# Designing a minibinder for a DUF1905 domain-containing protein

The target is a DUF1905 domain-containing protein from Bacteroidota.

Target sequence: MSSSITNKKAEFQAVLQPVDGRMIHHVILVPLDVCTLFRENKGAIRIMCSIKGLEEFPCALNPREDRYVIMASKQLIKKHKLLPGVPFIVHIRTDLNDGLEIPDELLEVMNQDDHFRSLFEALLPGQKRGYLYYIRSAKSVDTRIKRCLDMAYKMKAGLLYYQKPKE

Starting minibinder: MTKEEIGKKFEEVAEELDEMIDEYPSEPADDSADFFAELYSKYVNNYDDMNDQDVLFLLSLLELVKKDFDDYIEEVKNQ

The predicted pose of the binder on its target:
């Protein structure tokens, strides 16, 4: 299980690279030698990223043409105080849990609610990663618990778009 | 709904949420904004490889974060 994920890490200097995106206007280009190190069959590579030596956050190396980029949202730029044209250091490493680590708050809700547990366990791995990141992106325990309970309620009530009939 | 119709709905909700984040920038909202940015990134980078159920699932996640923001804004207006 965990032995199938190769533990890789790299450090590189970057500047924000402008792009013609609708809501994301910048990317962080990953140097070609780092791309070669992390390249796998296809698709995005789940990583843990640290910018300017600050707290790691989960994200992805996203394929773009013949290399990878890290998407630099307005929120990421604001949080890390990134300035156009000013270099910064990026550290990345393989996300060893492949984005599927269950937070304690979610595990507790699943242990107390078999209906929700079965709905969550029926999700595809990519779907699970989406919900897990939704919960993990909250800084406070109280917000993470609220998100777990809101998600459980909506999934059980069939209120999410993916649960609607195909008509 | 076709994949294209679902994608249009996703983009409409995403645009509303982006405007809300710009209008109400605060620490409690930053958690929702971080998730939104990642979710939008997944949509943009993977849309061509997704089927309609994949896009519906992303829309479902987007609605979760939008509801978080709707609740936050309501609290701010009622303080």
């Amino acid at each position: 299980m965990s032995s199938s994920i190769t533990n890789k890490k790299a450090e590189f200097q970057a500047v924000l690279q402008p792009v013609d995106g609708r809501m994301i206007h910048h990317v962080i280009l990953v140097p070609l030698d780092v791309c070669t190190l992390f390249r796998e069959n296809k698709g995005a590579i789940r990583i843990m990223c640290s910018i300017k030596g600050l707290e790691e956050f989960p994200c992805a190396l996203n394929p773009r043409e013949d290399r990878y980029v890290i998407m630099a949202s307005k929120q990421l730029i604001k949080k890390h105080k990134l300035l156009p044209g000013v270099p910064f250091i990026v550290h990345i490493r393989t996300d060893l849990n492949d984005g599927l680590e269950i937070p304690d708050e979610l595990l507790e809700v699943m242990n107390q609610d078999d209906h929700f547990r079965s709905l969550f366990e029926a999700l595809l791995p990519g779907q699970k990663r989406g919900y897990l990141y939704y919960i993990r992106s909250a800084k406070s325990v109280d917000t993470r618990i609220k998100r777990c309970l809101d998600m459980a309620y909506k999934m059980k009530a069939g209120l999410l778009y993916y649960q609607k009939p195909k008509e | 709904m076709t994949k294209e119709e679902i994608g249009k709905k996703f983009e409409e909700v995403a645009e509303e949420l982006d405007e809300m984040i710009d209008e109400y920038p605060s620490e409690p909202a930053d958690d929702s904004a971080d998730f939104f940015a990642e979710l939008y990134s997944k949509y943009v980078n993977n849309y061509d490889d997704m089927n309609d159920q994949d896009v519906l699932f992303l829309l479902s996640l987007l609605e979760l974060v939008k509801k978080d923001f709707d609740d936050y804004i309501e609290e701010v207006k009622n303080q």

All structures and binding effects described here are computed estimates that only experiments could confirm.

## The R22 loop and the surfaces around Y133 and N62

Would E15K in the binder be expected to help or hurt the interaction with the target? Neither, really. E15, on the binder's first helix, forms a salt bridge with target R22 and rests against target M23. Lysine gives up the bridge and only grazes M23, so these contacts appear to be dispensable. The starting design remains the running best.

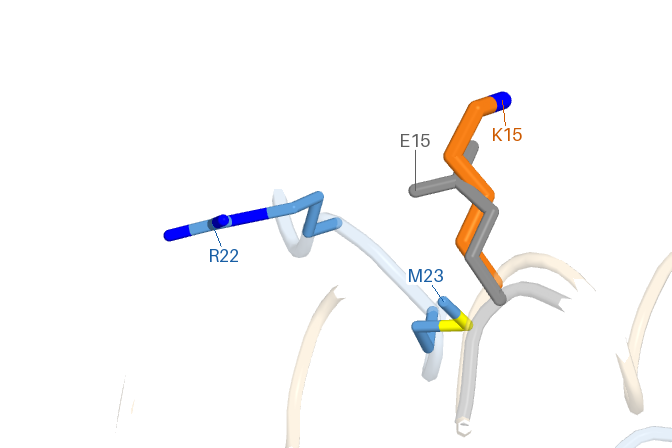
E15K beside target R22 and M23, with the old side chain in gray, the new one in orange and target residues in blue. Only one of the repeated predictions is pictured each time, with dashes for its possible hydrogen bonds; the text counts only contacts that most of the models share.

Does F35L+E38F improve predicted binding? No, it makes it worse. On the binder's second helix, F35 lies against target Y133 and Y134, while E38 touches Y133 and pairs with target R46. The variant cannot be placed on the target with confidence, so there are no new contacts to interpret, and this step cannot divide the blame. Neither change is kept.

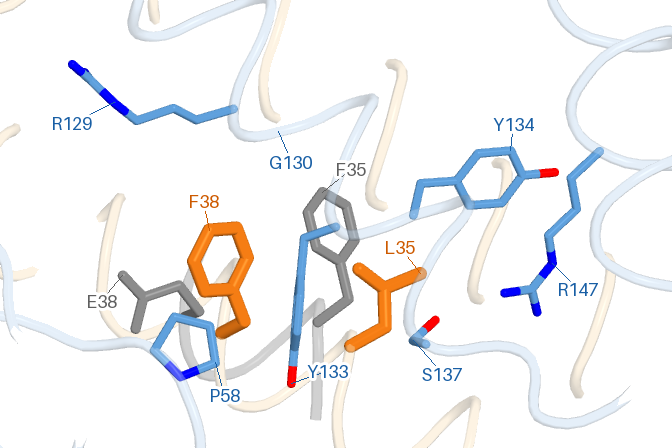
F35L+E38F, with target residues including R129, Y133 and Y134.

What's the verdict on E38Y+N45Y? Favourable: predicted binding improves, and the pair becomes the running best. Binder Y38 trades the salt bridge to target R46 for a hydrogen bond to the backbone of target G130, while lying against G130 and Y133. Binder Y45 loses a hydrogen bond to target N62 but spreads over N62, V69 and M71. Elsewhere, binder E27 gains a contact and D31 a salt bridge with target K139. The larger rings may help by burying more surface, though neither can be credited alone.

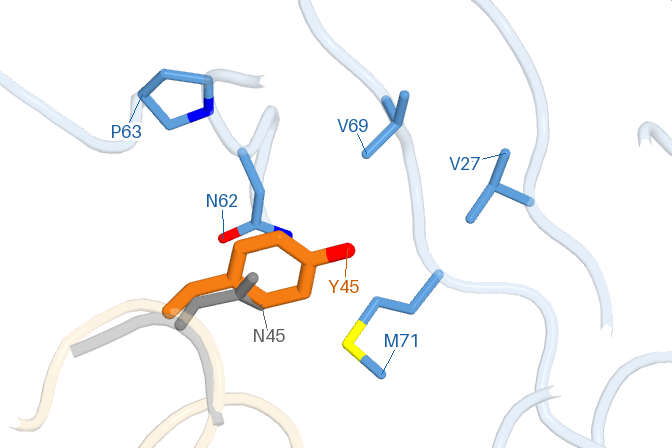
N45Y near target N62, V69 and M71.

## The patch around M23 and K74

Is A33Y+N46M predicted to bind less or more avidly than the running best? About equally avidly. Binder A33 touches target Q75, and tyrosine extends that contact to S73 and K74 while hydrogen-bonding to the backbone of target M23. Binder N46 only brushes target A44, and methionine finds no lasting partner. The added contacts bring no net benefit, and the pair is set aside.

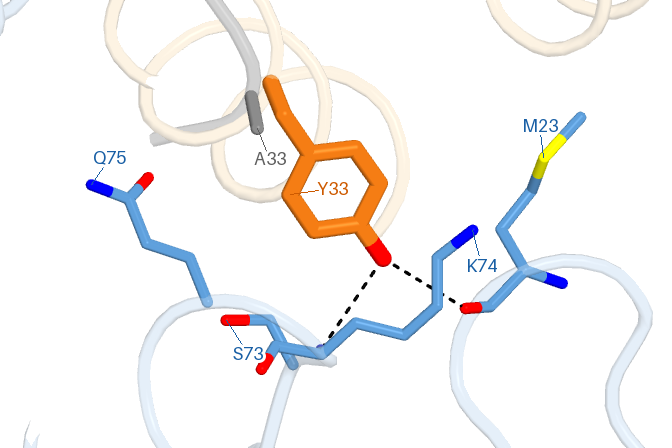
A33Y with target M23, S73, K74 and Q75.

What effect would you predict for A37Y on complex formation? Complex formation is predicted to be favoured. The small alanine on the binder's second helix hardly reaches target S73, whereas tyrosine lies along S73, K74 and Q75. The ring probably fills space that alanine leaves empty. Binder E15 also recovers contacts with target R22 and M23 that lapsed with E38Y+N45Y, and binder D30 pairs with target K78. A37Y is carried forward.

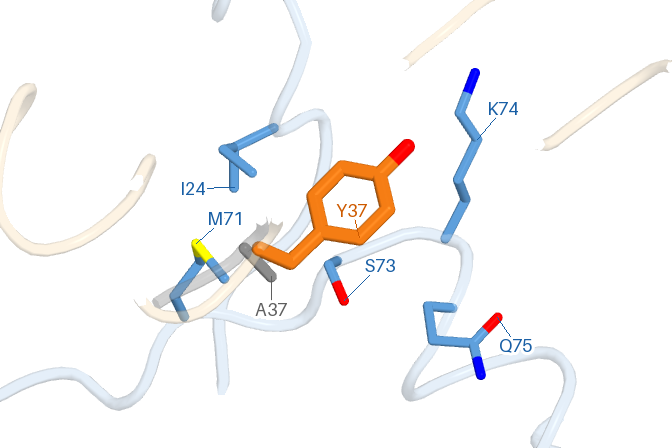
A37Y among target I24, S73, K74 and Q75.

Would D18K help or hurt the modelled interaction? It would hurt. D18, on the binder's first helix, touches target M23 and forms a salt bridge with target K74. Lysine keeps the M23 contact but cannot pair with another positive charge, and binder Y37 loses its contact with K74 as well. This suggests that an acidic partner for K74 matters, and D18 stays.

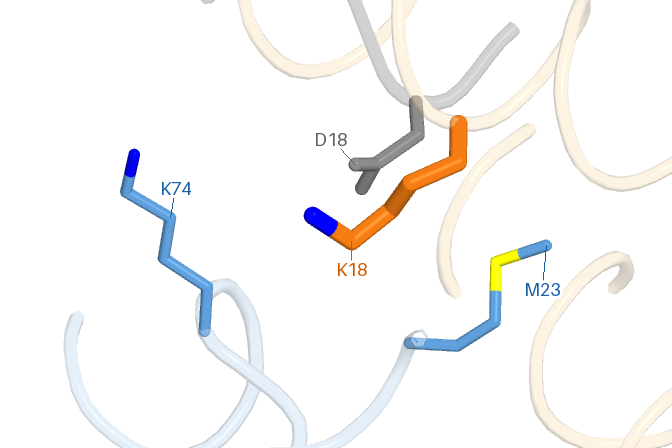
D18K next to target M23 and K74.

Does D18W+D34S improve computed binding? No, it makes it far worse. The pair removes two acidic binder side chains: D18, which pairs with target K74, and D34, which pairs with target K79 and hydrogen-bonds to Q75. Losing both beside this lysine-rich helix is a plausible cause, as is the bulk of tryptophan, but no reliable arrangement of the complex emerges to test either idea. The running best is unchanged.

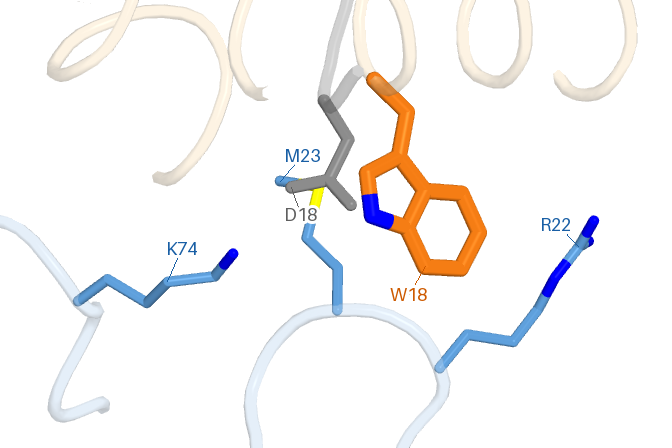
D18W with target R22, M23 and K74.

What's the verdict on Y40R? Strongly unfavourable, with much weaker predicted binding. Y40, on the binder's second helix, covers the hydrophobic target residues M23 and I24. Arginine holds only M23, and the surroundings shift: binder Y43 and V44 meet M23, while binder A14 and E15 let go of the loop. A flexible, charged chain seems a poor substitute for a ring on this greasy patch, so Y40 is retained.

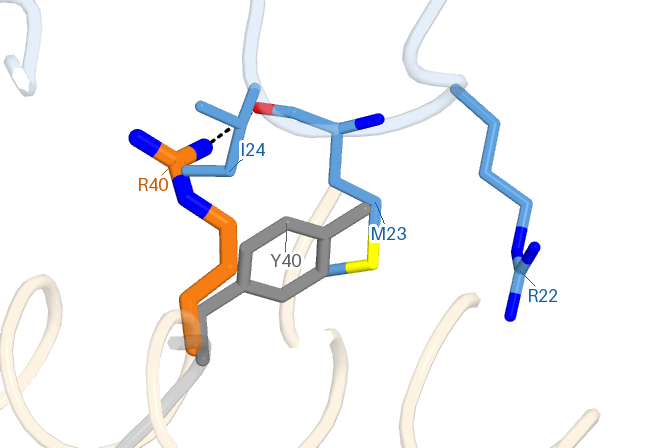
Y40R at the target loop carrying R22, M23 and I24.

## The second helix, between target M23 and Y133

Would you expect E11N+F35L to bind less or more avidly than the running best? Less avidly, by prediction. Binder E11 loses its salt bridge to target R22, and asparagine makes no stable contact in its place. Binder L35 still meets target Y133 and Y134 but misses G130, which phenylalanine reaches here. Both pairs containing F35L fare worse, which casts suspicion on leucine without isolating it. Both changes are dropped.

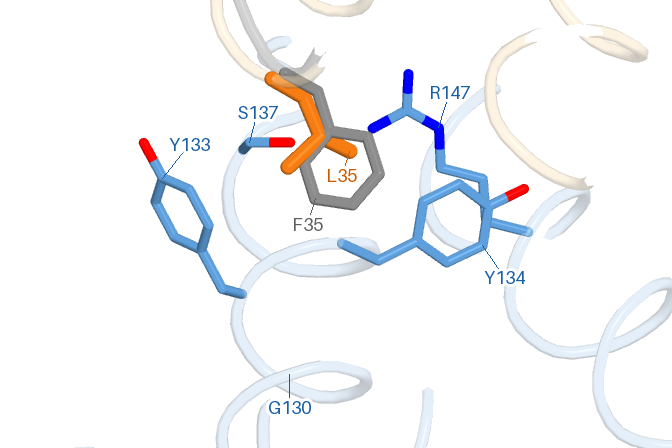
F35L near target G130, Y133 and Y134.

How do you predict F36L affects complex formation? It is predicted to favour the complex, and L36 joins the running best. Binder F36 only skims target M23, while leucine settles against it, perhaps because its smaller, branched shape fits better. Further along the interface, binder D34 gains contacts with target Y133 and S137, and binder S32 loses its hydrogen bond to target R147, so the effect may not be purely local.

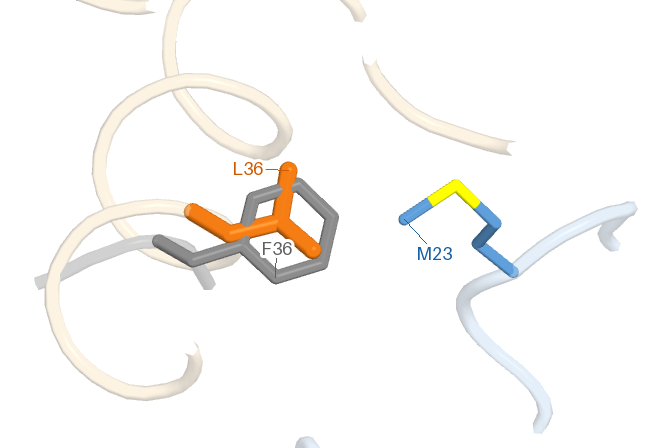
F36L beside target M23.

Would Y38R help or hurt the predicted interaction? It would hurt. Binder Y38 lies over target G130 and Y133, and arginine keeps only Y133. Glycine has no side chain and leaves an exposed stretch of helix that a flat ring may cover more effectively than a charged chain can. Tyrosine stays.

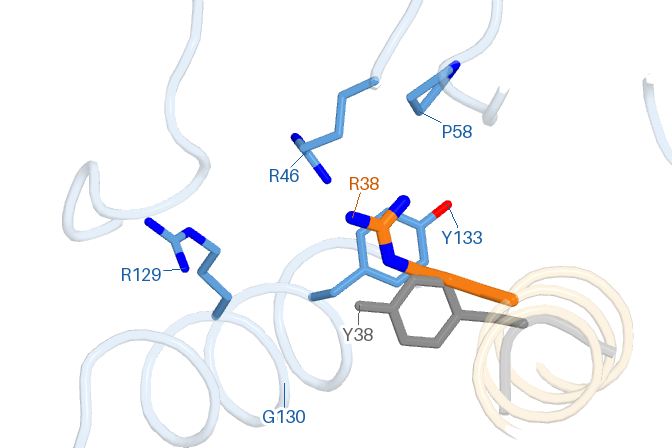
Y38R with target R46, R129, G130 and Y133.

Does F35K improve modelled binding? No, it makes it far worse. The binder's lysine still lies against target Y133 and Y134 and even adds a hydrogen bond to target S137, but it brings a positive charge close to target R147. Binder D31 also loses its hydrogen bond to the backbone of target K139. Repulsion and the loss of aromatic packing probably outweigh the new bond, and F35 is kept.

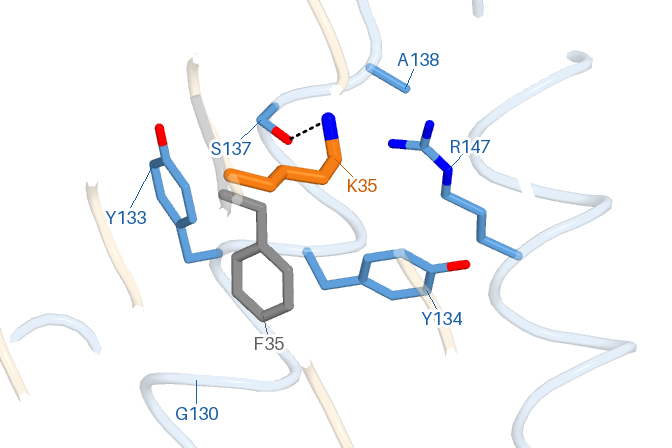
F35K among target Y133, Y134, S137 and R147.

What's the verdict on D30Q? Neutral, with predicted binding essentially unchanged. In the running best, binder D30 sits at the margin, just within reach of target Q75 and K139, and glutamine merely grazes K139. There seems to be little here to gain or lose, and the change is not adopted.

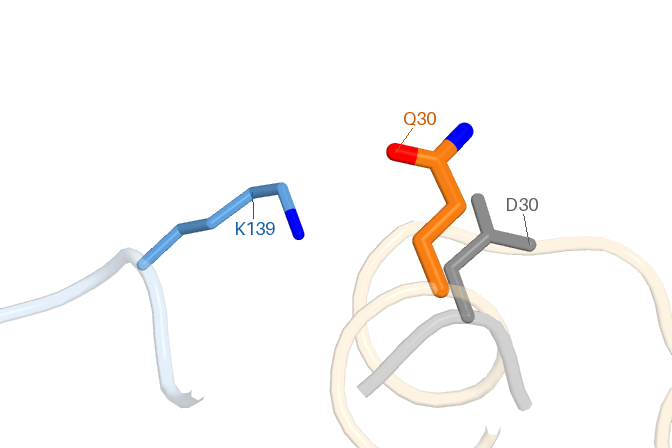
D30Q near target K139.

## The third helix and the surfaces around target R147 and R64

Is F57N expected to bind less or more avidly than the running best? About equally avidly. F57, on the binder's third helix, nestles against target Q127, Y131 and Y162. Asparagine leaves both tyrosines but stays against Q127 and hydrogen-bonds to it. Either that bond offsets the lost packing or the ring contributes less than its contacts suggest. The running best keeps F57.

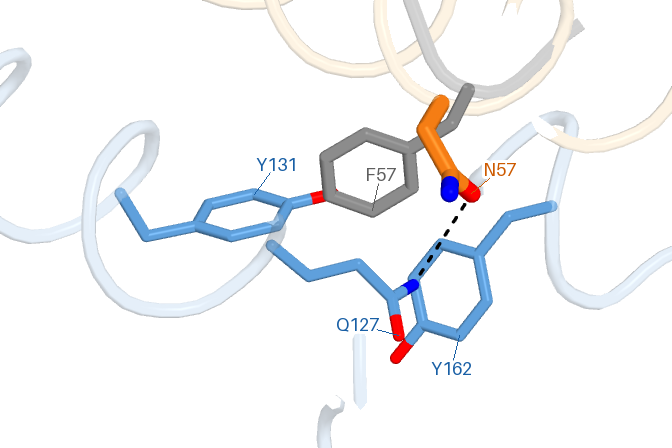
F57N with target Q127, Y131 and Y162.

What outcome would you predict for S32D+Y45N? Complex formation is predicted to be favoured, and both changes are carried forward. Binder S32 has only a glancing contact with target R147, which aspartate turns into a salt bridge. Binder position 45 returns to its starting asparagine, leaving target V69, keeping N62 and gaining a hydrogen bond to R64. Either new polar contact could contribute. The step also shows that tyrosine at 45 is not essential, although it arrived in a successful pair.

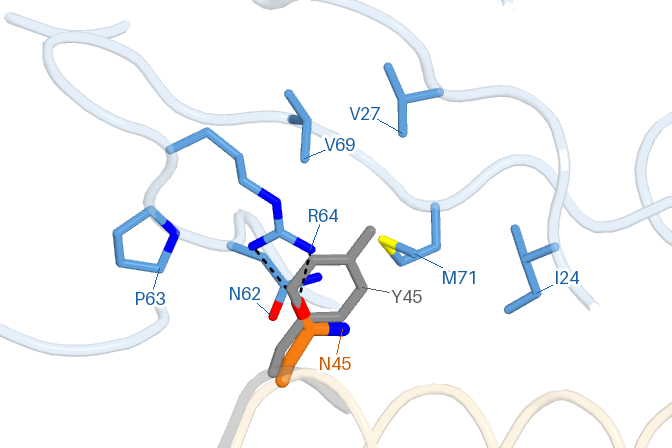
Y45N near target N62, R64 and V69.

Would Q53R help or hurt the computed interaction? Neither, really. Binder Q53 rests against target K166, whereas arginine hydrogen-bonds to the backbone of target Y162. This looks like an even exchange of contacts near the end of the target chain, and Q53 remains.

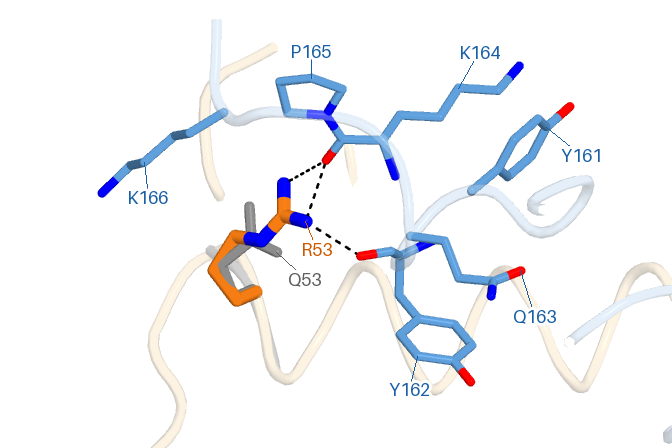
Q53R alongside the target segment from Y161 to K166.

Does L64M improve predicted binding? No, it's roughly neutral. Binder L64 sits against target Y134 and K154, and methionine keeps both while also reaching target Y131. The site appears to accept either medium-sized hydrophobic side chain, with no clear reward for the extra reach. Leucine stays.

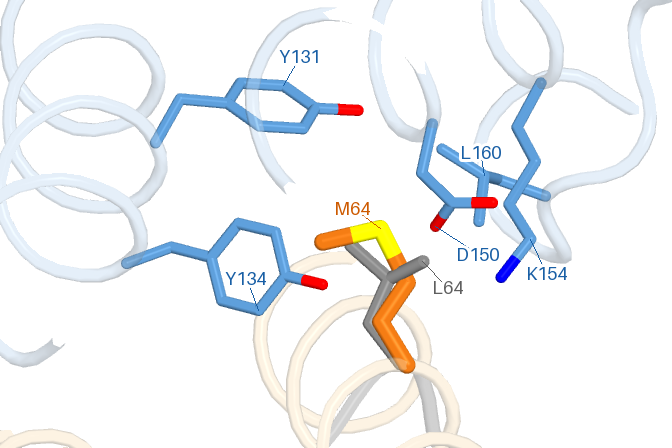
L64M among target Y131, Y134 and K154.

What's the verdict on Y38R+N45E? Strongly unfavourable, with far weaker predicted binding, so the pair is discarded. Binder R38 leaves target G130 but hydrogen-bonds to target Y133 and the backbone of P58, while binder E45 forms a salt bridge with target R64. These attractive-looking contacts do not explain so large a decline. Y38R alone hurts in an earlier step and probably contributes here, but the share due to N45E is unknown.

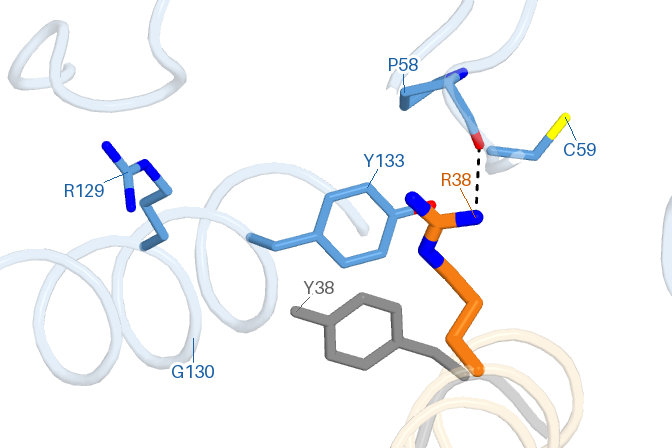
Y38R with target P58, G130 and Y133.

## The interface as a whole

The best design overall comes from the S32D+Y45N step and is predicted to bind far better than the start. It carries S32D+F36L+A37Y+E38Y, with position 45 back at asparagine.

Final design: MTKEEIGKKFEEVAEELDEMIDEYPSEPADDDADFLYYLYSKYVNNYDDMNDQDVLFLLSLLELVKKDFDDYIEEVKNQ

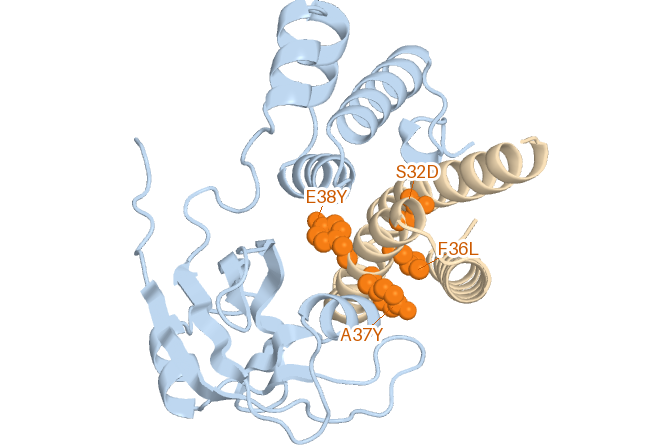
The whole final complex, with the target in pale blue, the binder in pale orange and side chains that differ from the start as orange spheres.

The predictions favour a binder whose second helix presents rings and hydrophobic side chains to two target patches. On one side, binder L36, Y37 and Y40 together cover target M23, I24 and the stretch from S73 to Q75, and both L36 and Y37 help as single changes. On the other, binder F35 and Y38 cover target G130, Y133 and Y134.

Around that core, the predictions favour acidic residues facing certain positive charges. The clearest case is binder D18 opposite target K74. Binder D32 opposite target R147 fits the same pattern, though it is tested only together with the neutral, polar N45. Not every salt bridge counts, since binder E15 tolerates a charge reversal. The third helix adds broad contact and accepts the alternatives tried at positions 53, 57 and 64 without clear gain or loss.

Above all, the predictions argue against a positive charge at binder positions 18, 35, 38 or 40, even when the new side chain finds a hydrogen bond. On the less direct evidence of paired changes, they also discourage shrinking F35 to leucine and replacing both D18 and D34.